# Tuning an antibody against a GCN5-related N-acetyltransferase

The target is a GCN5-related N-acetyltransferase from Hyphomicrobiales: MTDFQWVEKLAPEQYSEFHEFYSKEWWTSERTLDDVTHMLAHCDLLLFCLDAESRIAGFARVLTDFTFKAMVFDVIVSEKHRGQGLGQALVERILNQEKLKRVKSFELYCPERLVPFYEKLGFVKGTSSLLFNQR

The starting antibody Fv, with heavy and light chains each numbered sequentially: VH: QVQLVQSGAEVKKPGASVKVSCKASGYTFTSYNIHWVRQAPGQGLEWMGYIGAYSGYTKYHQNFKDRVTMTRDTSISTAYMELSRLRSDDTAVYYCARFLLLGGGPIGFGYWGQGTTVTVSS VL: DIVMSQSPSSLSASVGDRVTITCKSSQSLNYDRIPNAILAWYQQKPGKSPKLLIYWASNRASGVPDRFSGSGSGTDFTLTISSLQPEDFATYYCQQFAGGRTFGQGTKLEIK

The two are predicted to dock like this:
């Protein structure tokens, strides 16, 4: 049985380790340490999973008005720890957060192949278009 | 419009160093990384590394890590790449480039400098 | 590093031809949050900087004509030009950004 620790913040001394973990994903690979540090200070909820050596194994973050919507972003599990159900655990812990008890809708973006995974967690595929303003 | 304008061509001898500049305009310089990519004559593109314009954080490709230094001057929106201990096989066009982002993630190098030819010859 | 291999190294074609350029990666470029894969295609004309054509394997960049299309997933990717125009004679590069930043060696497209 793997012993994981779940925390909602990191000490500033851990930010470089987090950036190394976080920036390995393709969508995060252009995000600088400074921008990531700023992001961590401005998310409404953060969730970190630490392994037995207190190294970062998983992460997710939430932006929310605490009432109508919570957007779940950056569900990330380290390569070392994949296949142990941590992605599901991250999402389930967010869905069950006491702070988010009033939230009427939890939402996320995912590729088509992960739709079945999130459907097992109670998500329903939407039909809205996603538009980007290119900067 | 976004522009990246690089310094002029350089001719160097083996063992010397070269410092190429890349002046950015048309966007908030400190909000994006500047990457460096080189292209030897008749060859493909080789990524060298990047610098975060705000913090100065750098990441270098392993092949250049001990010879490349990337810096920037935010007051003039300019990034620099310095390559030391030059060899004849460092003869190349050196480009600065910026990724385009969509939905907060990278999609490709959408903006390129015009390139700086560096010739290393004895 | 993820190695990117292109084929052919060069290709001769006539205006109006349909051409196909392939790119193969040493590991999968698929990812969960995009419709395809973490791969871009560039066009480079002699003496000029590269120009982004295709992002995320199949999306055309702004201002890129409809005759350019990208396809593929996993490790195998294709750039197709459906009806070659005089301005399309150039060198084409694929590039991955799933882990690091590596380019294919290029495919030179020449007029026959």
């Amino acid at each position: 049985m793997t012993d994981f620790q779940w925390v909602e913040k990191l000490a500033p001394e851990q930010y470089s380790e987090f950036h190394e973990f976080y920036s390995k994903e393709w969508w995060t690979s252009e995000r600088t340490l400074d921008d990531v540090t700023h992001m961590l200070a401005h998310c409404d909820l953060l969730l970190f999973c630490l392994d037995a050596e207190s190294r970062i194994a998983g992460f997710a973050r939430v932006l929310t008005d605490f009432t109508f919507k919570a957007m779940v972003f950056d569900v990330i599990v380290s390569e070392k720890h994949r296949g142990q159900g941590l992605g599901q655990a991250l999402v389930e812990r967010i869905l069950n957060q006491e702070k988010l008890k009033r939230v009427k809708s939890f939402e996320l973006y995912c590729p088509e192949r992960l739709v079945p995974f999130y459907e097992k967690l109670g998500f329903v595929k939407g039909t809205s278009s996603l538009l980007f303003n290119q900067r | 419009q976004v522009q990246l304008v690089q310094s002029g061509a350089e001719v160097k001898k083996p063992g010397a160093s070269v410092k190429v500049s890349c002046k950015a305009s048309g966007y908030t310089f400190t909000s994006y990384n500047i990457h460096w990519v080189r292209q030897a004559p008749g060859q493909g593109l080789e990524w060298m590394g990047y610098i975060g314009a705000y913090s100065g954080y750098t990441k270098y490709h392993q092949n250049f890590k001990d010879r490349v230094t990337m810096t920037r001057d935010t007051s003039i929106s300019t990034a620099y790449m310095e390559l030391s201990r030059l060899r004849s096989d460092d003869t190349a066009v050196y480009y600065c480039a910026r990724f385009l982002l969509l939905g907060g993630g990278p999609i490709g190098f959408g903006y390129w400098g015009q390139g700086t030819t560096v010739t290393v010859s004895s | 590093d993820i190695v990117m291999s292109q084929s052919p190294s060069s290709l001769s074609a006539s205006v109006g031809d349909r051409v196909t350029i392939t790119c193969k990666s040493s590991q999968s470029l698929n990812y969960d949050r995009i419709p395809n894969a973490i791969l871009a295609w560039y066009q480079q004309k002699p003496g000029k900087s590269p120009k982004l054509l295709i992002y995320w394997a199949s999306n055309r960049a702004s201002g890129v004509p409809d005759r350019f299309s990208g396809s593929g997933s996993g490790t195998d990717f294709t750039l197709t030009i459906s009806s070659l125009q005089p301005e399309d004679f150039a060198t084409y590069y694929c590039q991955q950004f799933a882990g690091g930043r590596t380019f294919g060696q290029g495919t030179k497209l020449e007029i026959k």

Every structure and binding outcome here comes from computation, not measurement.

## 1. What do heavy F99A and light D32Y do?

Prediction: The mutant ranks about the same as the start, which remains the template.

Heavy A99 still rests against target E30. Light Y32 gives up a salt bridge to target R113 and only grazes that region, so neither the bridge nor the phenylalanine ring appears essential here.

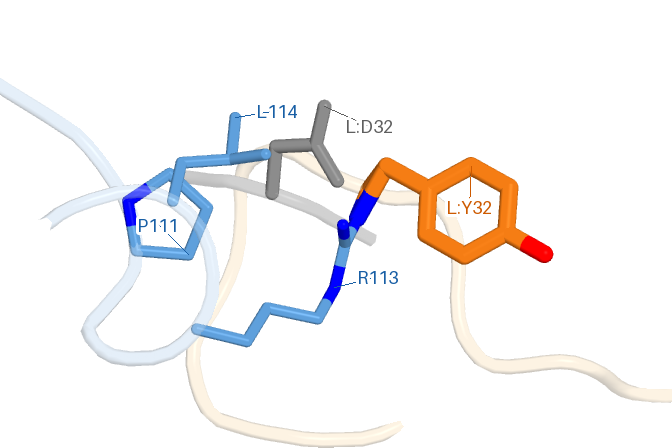
Light D32Y beside target P111, R113 and L114, with the old side chain gray, the new one orange and target residues blue. These views use one predicted model apiece and draw its polar contacts as dashes; the discussion ignores those that don't recur across predictions.

## 2. How does light R33M fare?

Prediction: The mutation is expected to be harmless but brings no gain, so the template stays.

The side chain moves from target W27 to Y109, C110 and P111, perhaps trading one patch for an equally useful one.

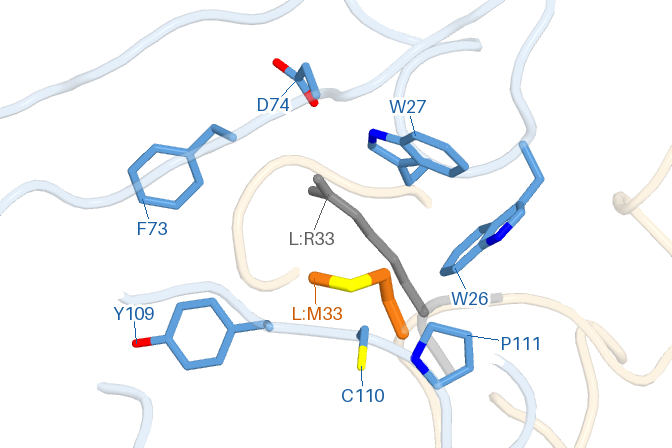
Light R33M with target W26, W27, Y109, C110 and P111.

## 3. What about heavy N33P with light Y31W?

Prediction: The pair ranks far worse and is dropped.

In the template, heavy N33 hydrogen-bonds to target E30, and light Y31 lies against target W26. Proline cannot donate those bonds, and tryptophan may crowd the site, but the mutant cannot be placed reliably enough to check either idea.

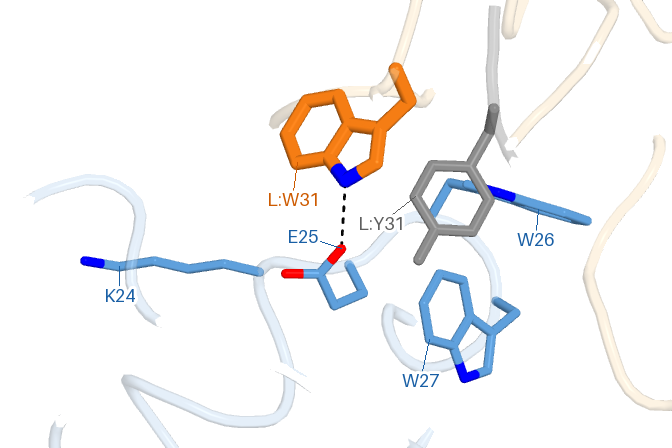
Light Y31W with target K24, E25, W26 and W27.

## 4. What happens with light Y31S and light P35D?

Prediction: This mutant ranks far better and becomes the template.

Light S31 keeps contact with target W26, adds a hydrogen bond to it, and bonds through its backbone to target R113. Where proline had no steady contact, light D35 meets target P111 and hydrogen-bonds to the backbone of target E112, despite their like charges. The new bonds plausibly anchor the loop, though neither mutation can be credited alone.

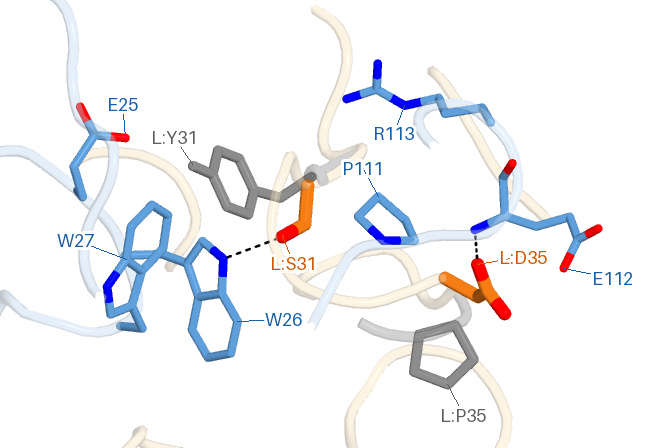
Light Y31S and P35D with target W26, P111, E112 and R113.

## 5. How do heavy Y57N and heavy P106E compare?

Prediction: Computed affinity decreases sharply, and the template stands.

The shorter heavy N57 loses tyrosine's hydrogen bond and packing with target H19. Heavy E106 abandons proline's contacts with target W26 and W27 and brings a negative charge near target E30. Lost packing and repulsion may both contribute.

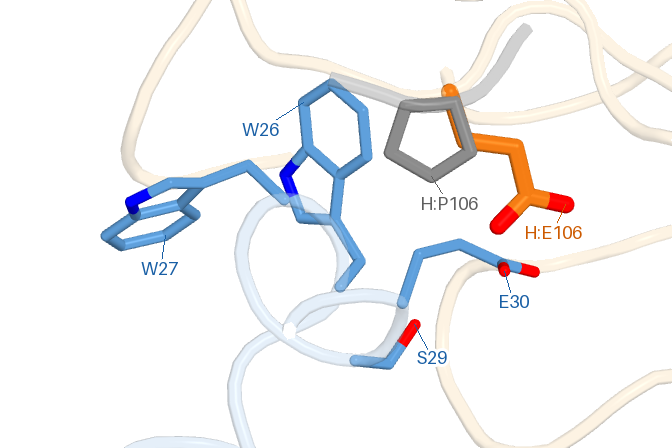
Heavy P106E with target W26, W27, S29 and E30.

## 6. Do heavy G104H and light R33K change anything?

Prediction: The ranking is essentially unchanged, and neither is kept.

Heavy H104 exchanges glycine's backbone hydrogen bonds to target R31 and Q134 for packing against target Y109 and F132, possibly an even trade. Light K33 lies along target W26 and W27, as arginine does.

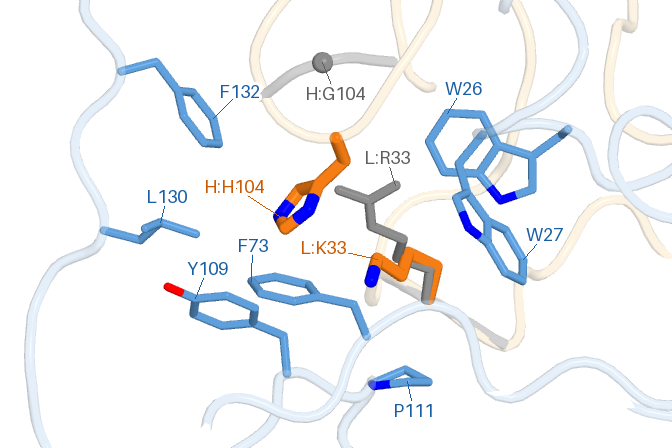
Light R33K and heavy G104H with target W26, W27, Y109 and F132.

## 7. What follows from heavy Y50F and light I38L?

Prediction: The calculation strongly disfavors the pair, so the template stays.

Without its hydroxyl, heavy F50 only brushes target T32, while light L38 still touches target W26. Elsewhere, light D32 loses its salt bridge to target R113, and light W56 leaves target W26. These conservative swaps may shift neighboring loops, but the contacts do not fully explain so large a drop.

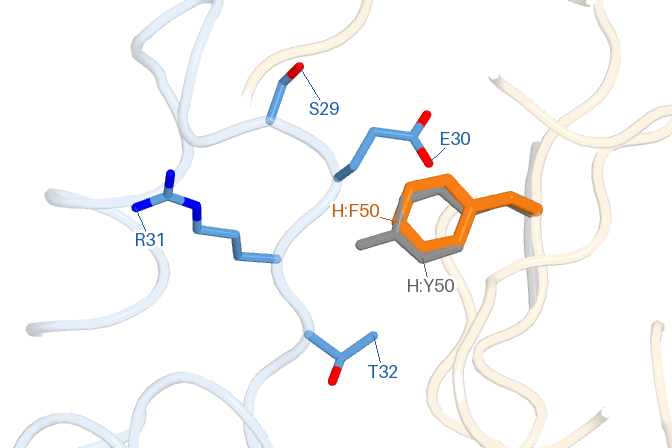
Heavy Y50F with target S29, E30, R31 and T32.

## 8. What does heavy G103R do?

Prediction: It ranks worse and is set aside.

Heavy R103 keeps the backbone hydrogen bond to target Q134 and adds contact with target F132, while heavy S55 loses its bond to target D34. The local contacts do not explain the decline; the loop may need glycine's flexibility.

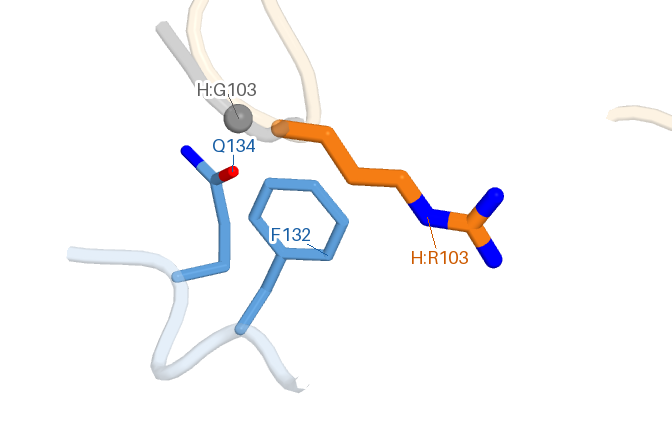
Heavy G103R with target F132 and Q134.

## 9. Where do heavy N33Y and heavy A53G land?

Prediction: Modelled affinity increases, and this becomes the template.

Heavy Y33 replaces asparagine's hydrogen bonds to target E30 with packing across target E30, R31 and T32, plus bonds to target H19 and the R31 backbone. Heavy G53 makes little contact, but nearby heavy Y54 and Y57 gain bonds to target D34 and E20, respectively. Tyrosine's reach may suit this surface, with glycine perhaps making room.

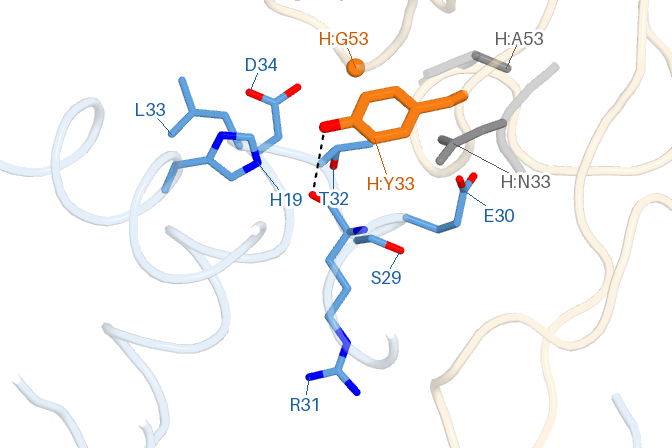
Heavy N33Y and A53G with target H19, E30, R31, T32 and D34.

## 10. What about heavy Y33N with light R33E?

Prediction: The combination is expected to be harmful and is not kept.

Heavy N33 bonds to target E30 again, but tyrosine's broader contacts vanish, along with those neighboring bonds to target D34 and E20. Light E33 still lies against target W26 and W27. That points toward the missing tyrosine, although the charge reversal may contribute.

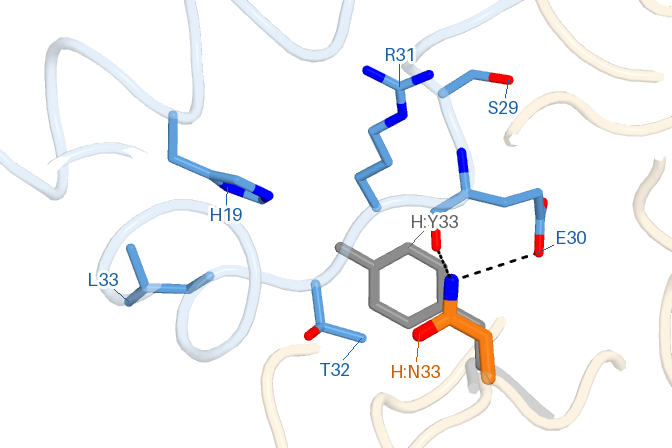
Heavy Y33N with target H19, E30, R31 and T32.

## 11. How do heavy P106M and light D32E fare?

Prediction: They rank worse, leaving the template in place.

Heavy M106 touches target W26 and E30 but misses W27. Light E32 keeps its charge yet loses the salt bridge to target R113. Since mutant 1 tolerates losing that bridge, proline's removal is the likelier cause.

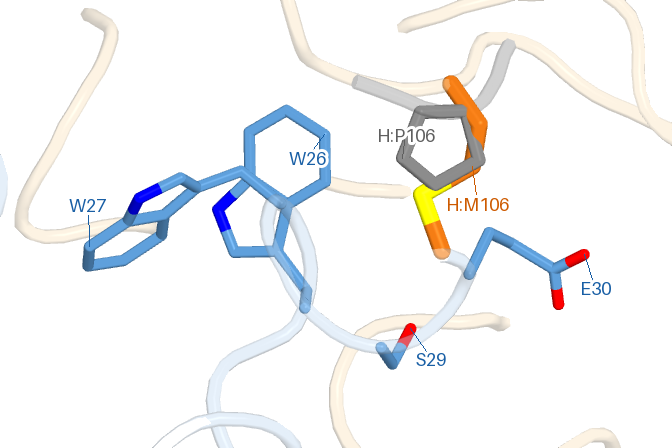
Heavy P106M with target W26, W27, S29 and E30.

## 12. What comes of heavy L102T and heavy P106F?

Prediction: The calculation disfavors this mutant, and it is dropped.

Heavy T102 hydrogen-bonds to target Q134 but gives up leucine's hydrophobic contact with target F132. Heavy F106 loses both target W26 and W27, suggesting that a larger ring cannot reproduce proline's compact fit.

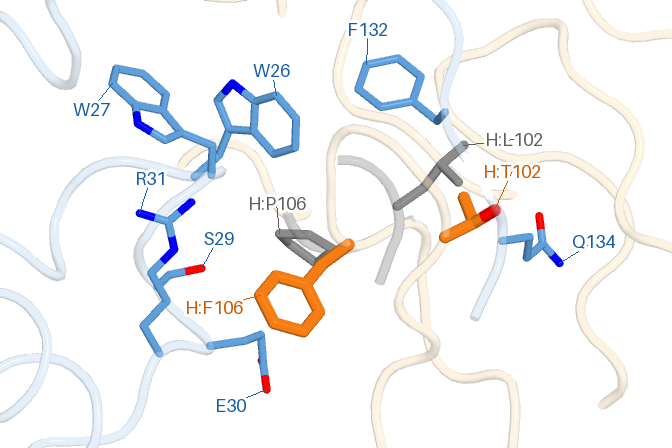
Heavy P106F and L102T with target W26, W27, E30, F132 and Q134.

## 13. What is the effect of heavy G105M?

Prediction: The mutation is favored by the calculation and joins the template.

Glycine scarcely reaches target W27, whereas methionine's flexible, nonpolar side chain settles against both W26 and W27. Heavy G103 and G104 also gain backbone hydrogen bonds to target Q134. This single mutation earns the credit, probably by covering the aromatic rings and seating the loop.

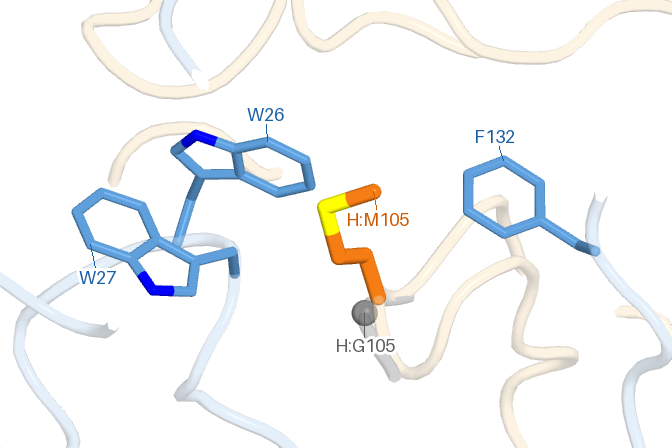
Heavy G105M with target W26, W27 and F132.

## 14. Does heavy S31K make a difference?

Prediction: It ranks about level with the template, which stays.

Serine only skims target T32 and D35, while lysine forms a salt bridge with that aspartate. The cost of pulling both charges away from water may cancel the benefit.

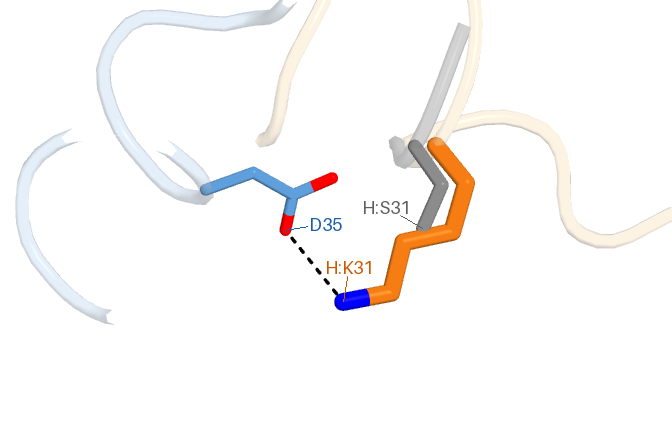
Heavy S31K with target D35.

## 15. What happens with heavy M105G and light A98L?

Prediction: Computed affinity decreases, so the template is retained.

Heavy G105 loses methionine's packing against target W26 and W27, and heavy G103 and G104 lose their bonds to target Q134. Light L98 makes fuller contact with target W26 than alanine does, but apparently cannot compensate.

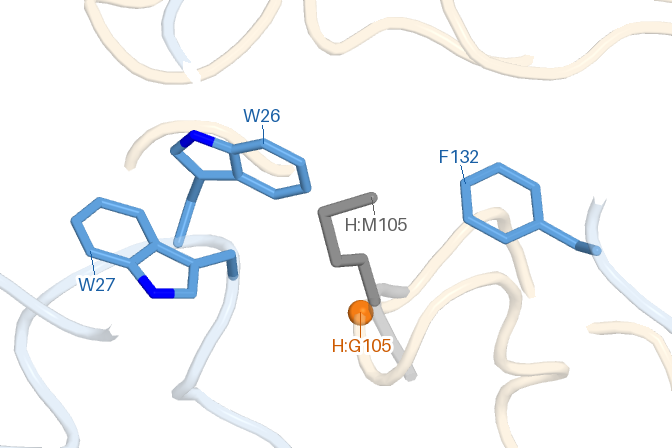
Heavy M105G with target W26, W27 and F132.

## What does this target want from a binder?

The best design is mutant 13, which ranks far better than the start. It carries light Y31S and P35D with heavy N33Y, A53G and G105M.

Its sequence: VH: QVQLVQSGAEVKKPGASVKVSCKASGYTFTSYYIHWVRQAPGQGLEWMGYIGGYSGYTKYHQNFKDRVTMTRDTSISTAYMELSRLRSDDTAVYYCARFLLLGGMPIGFGYWGQGTTVTVSS VL: DIVMSQSPSSLSASVGDRVTITCKSSQSLNSDRIDNAILAWYQQKPGKSPKLLIYWASNRASGVPDRFSGSGSGTDFTLTISSLQPEDFATYYCQQFAGGRTFGQGTKLEIK

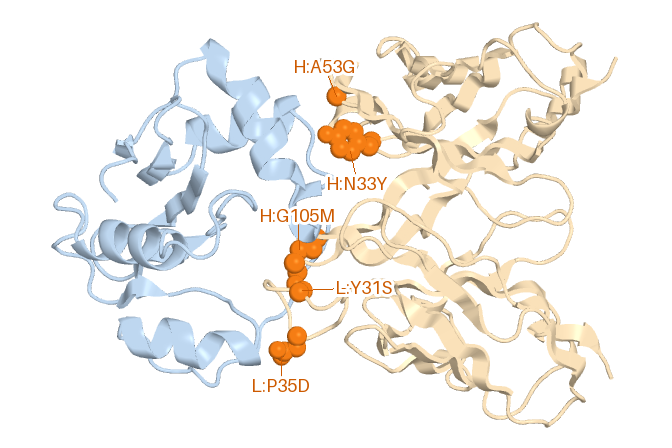
The final complex, with the target pale blue, the binder pale orange and side chains that differ from the start as orange spheres.

The predictions favor close packing around target W26 and W27: methionine at heavy 105 and proline at heavy 106, with light I34, I38 and W56 also surrounding W26. Target E30 is met by polar partners, heavy H35 and positively charged light R101.

Around this core, they favor tyrosine at heavy 33, paired with glycine at heavy 53, to reach target H19 and R31. Small polar residues at light 31 and 35 are favored together, supplying hydrogen bonds to target W26, E112 and R113. Heavy L102 covers target F132 while the adjacent glycines offer their backbones to target Q134. Light 33 is more forgiving, accepting methionine or lysine.

The calculation argues against arginine at heavy 103. It also disfavors every tested mutant that replaces heavy P106, Y57, Y50 or L102, or light I38, as well as heavy N33P with light Y31W, though all of those results come from paired mutations. An extra salt bridge to target D35 brings no predicted gain.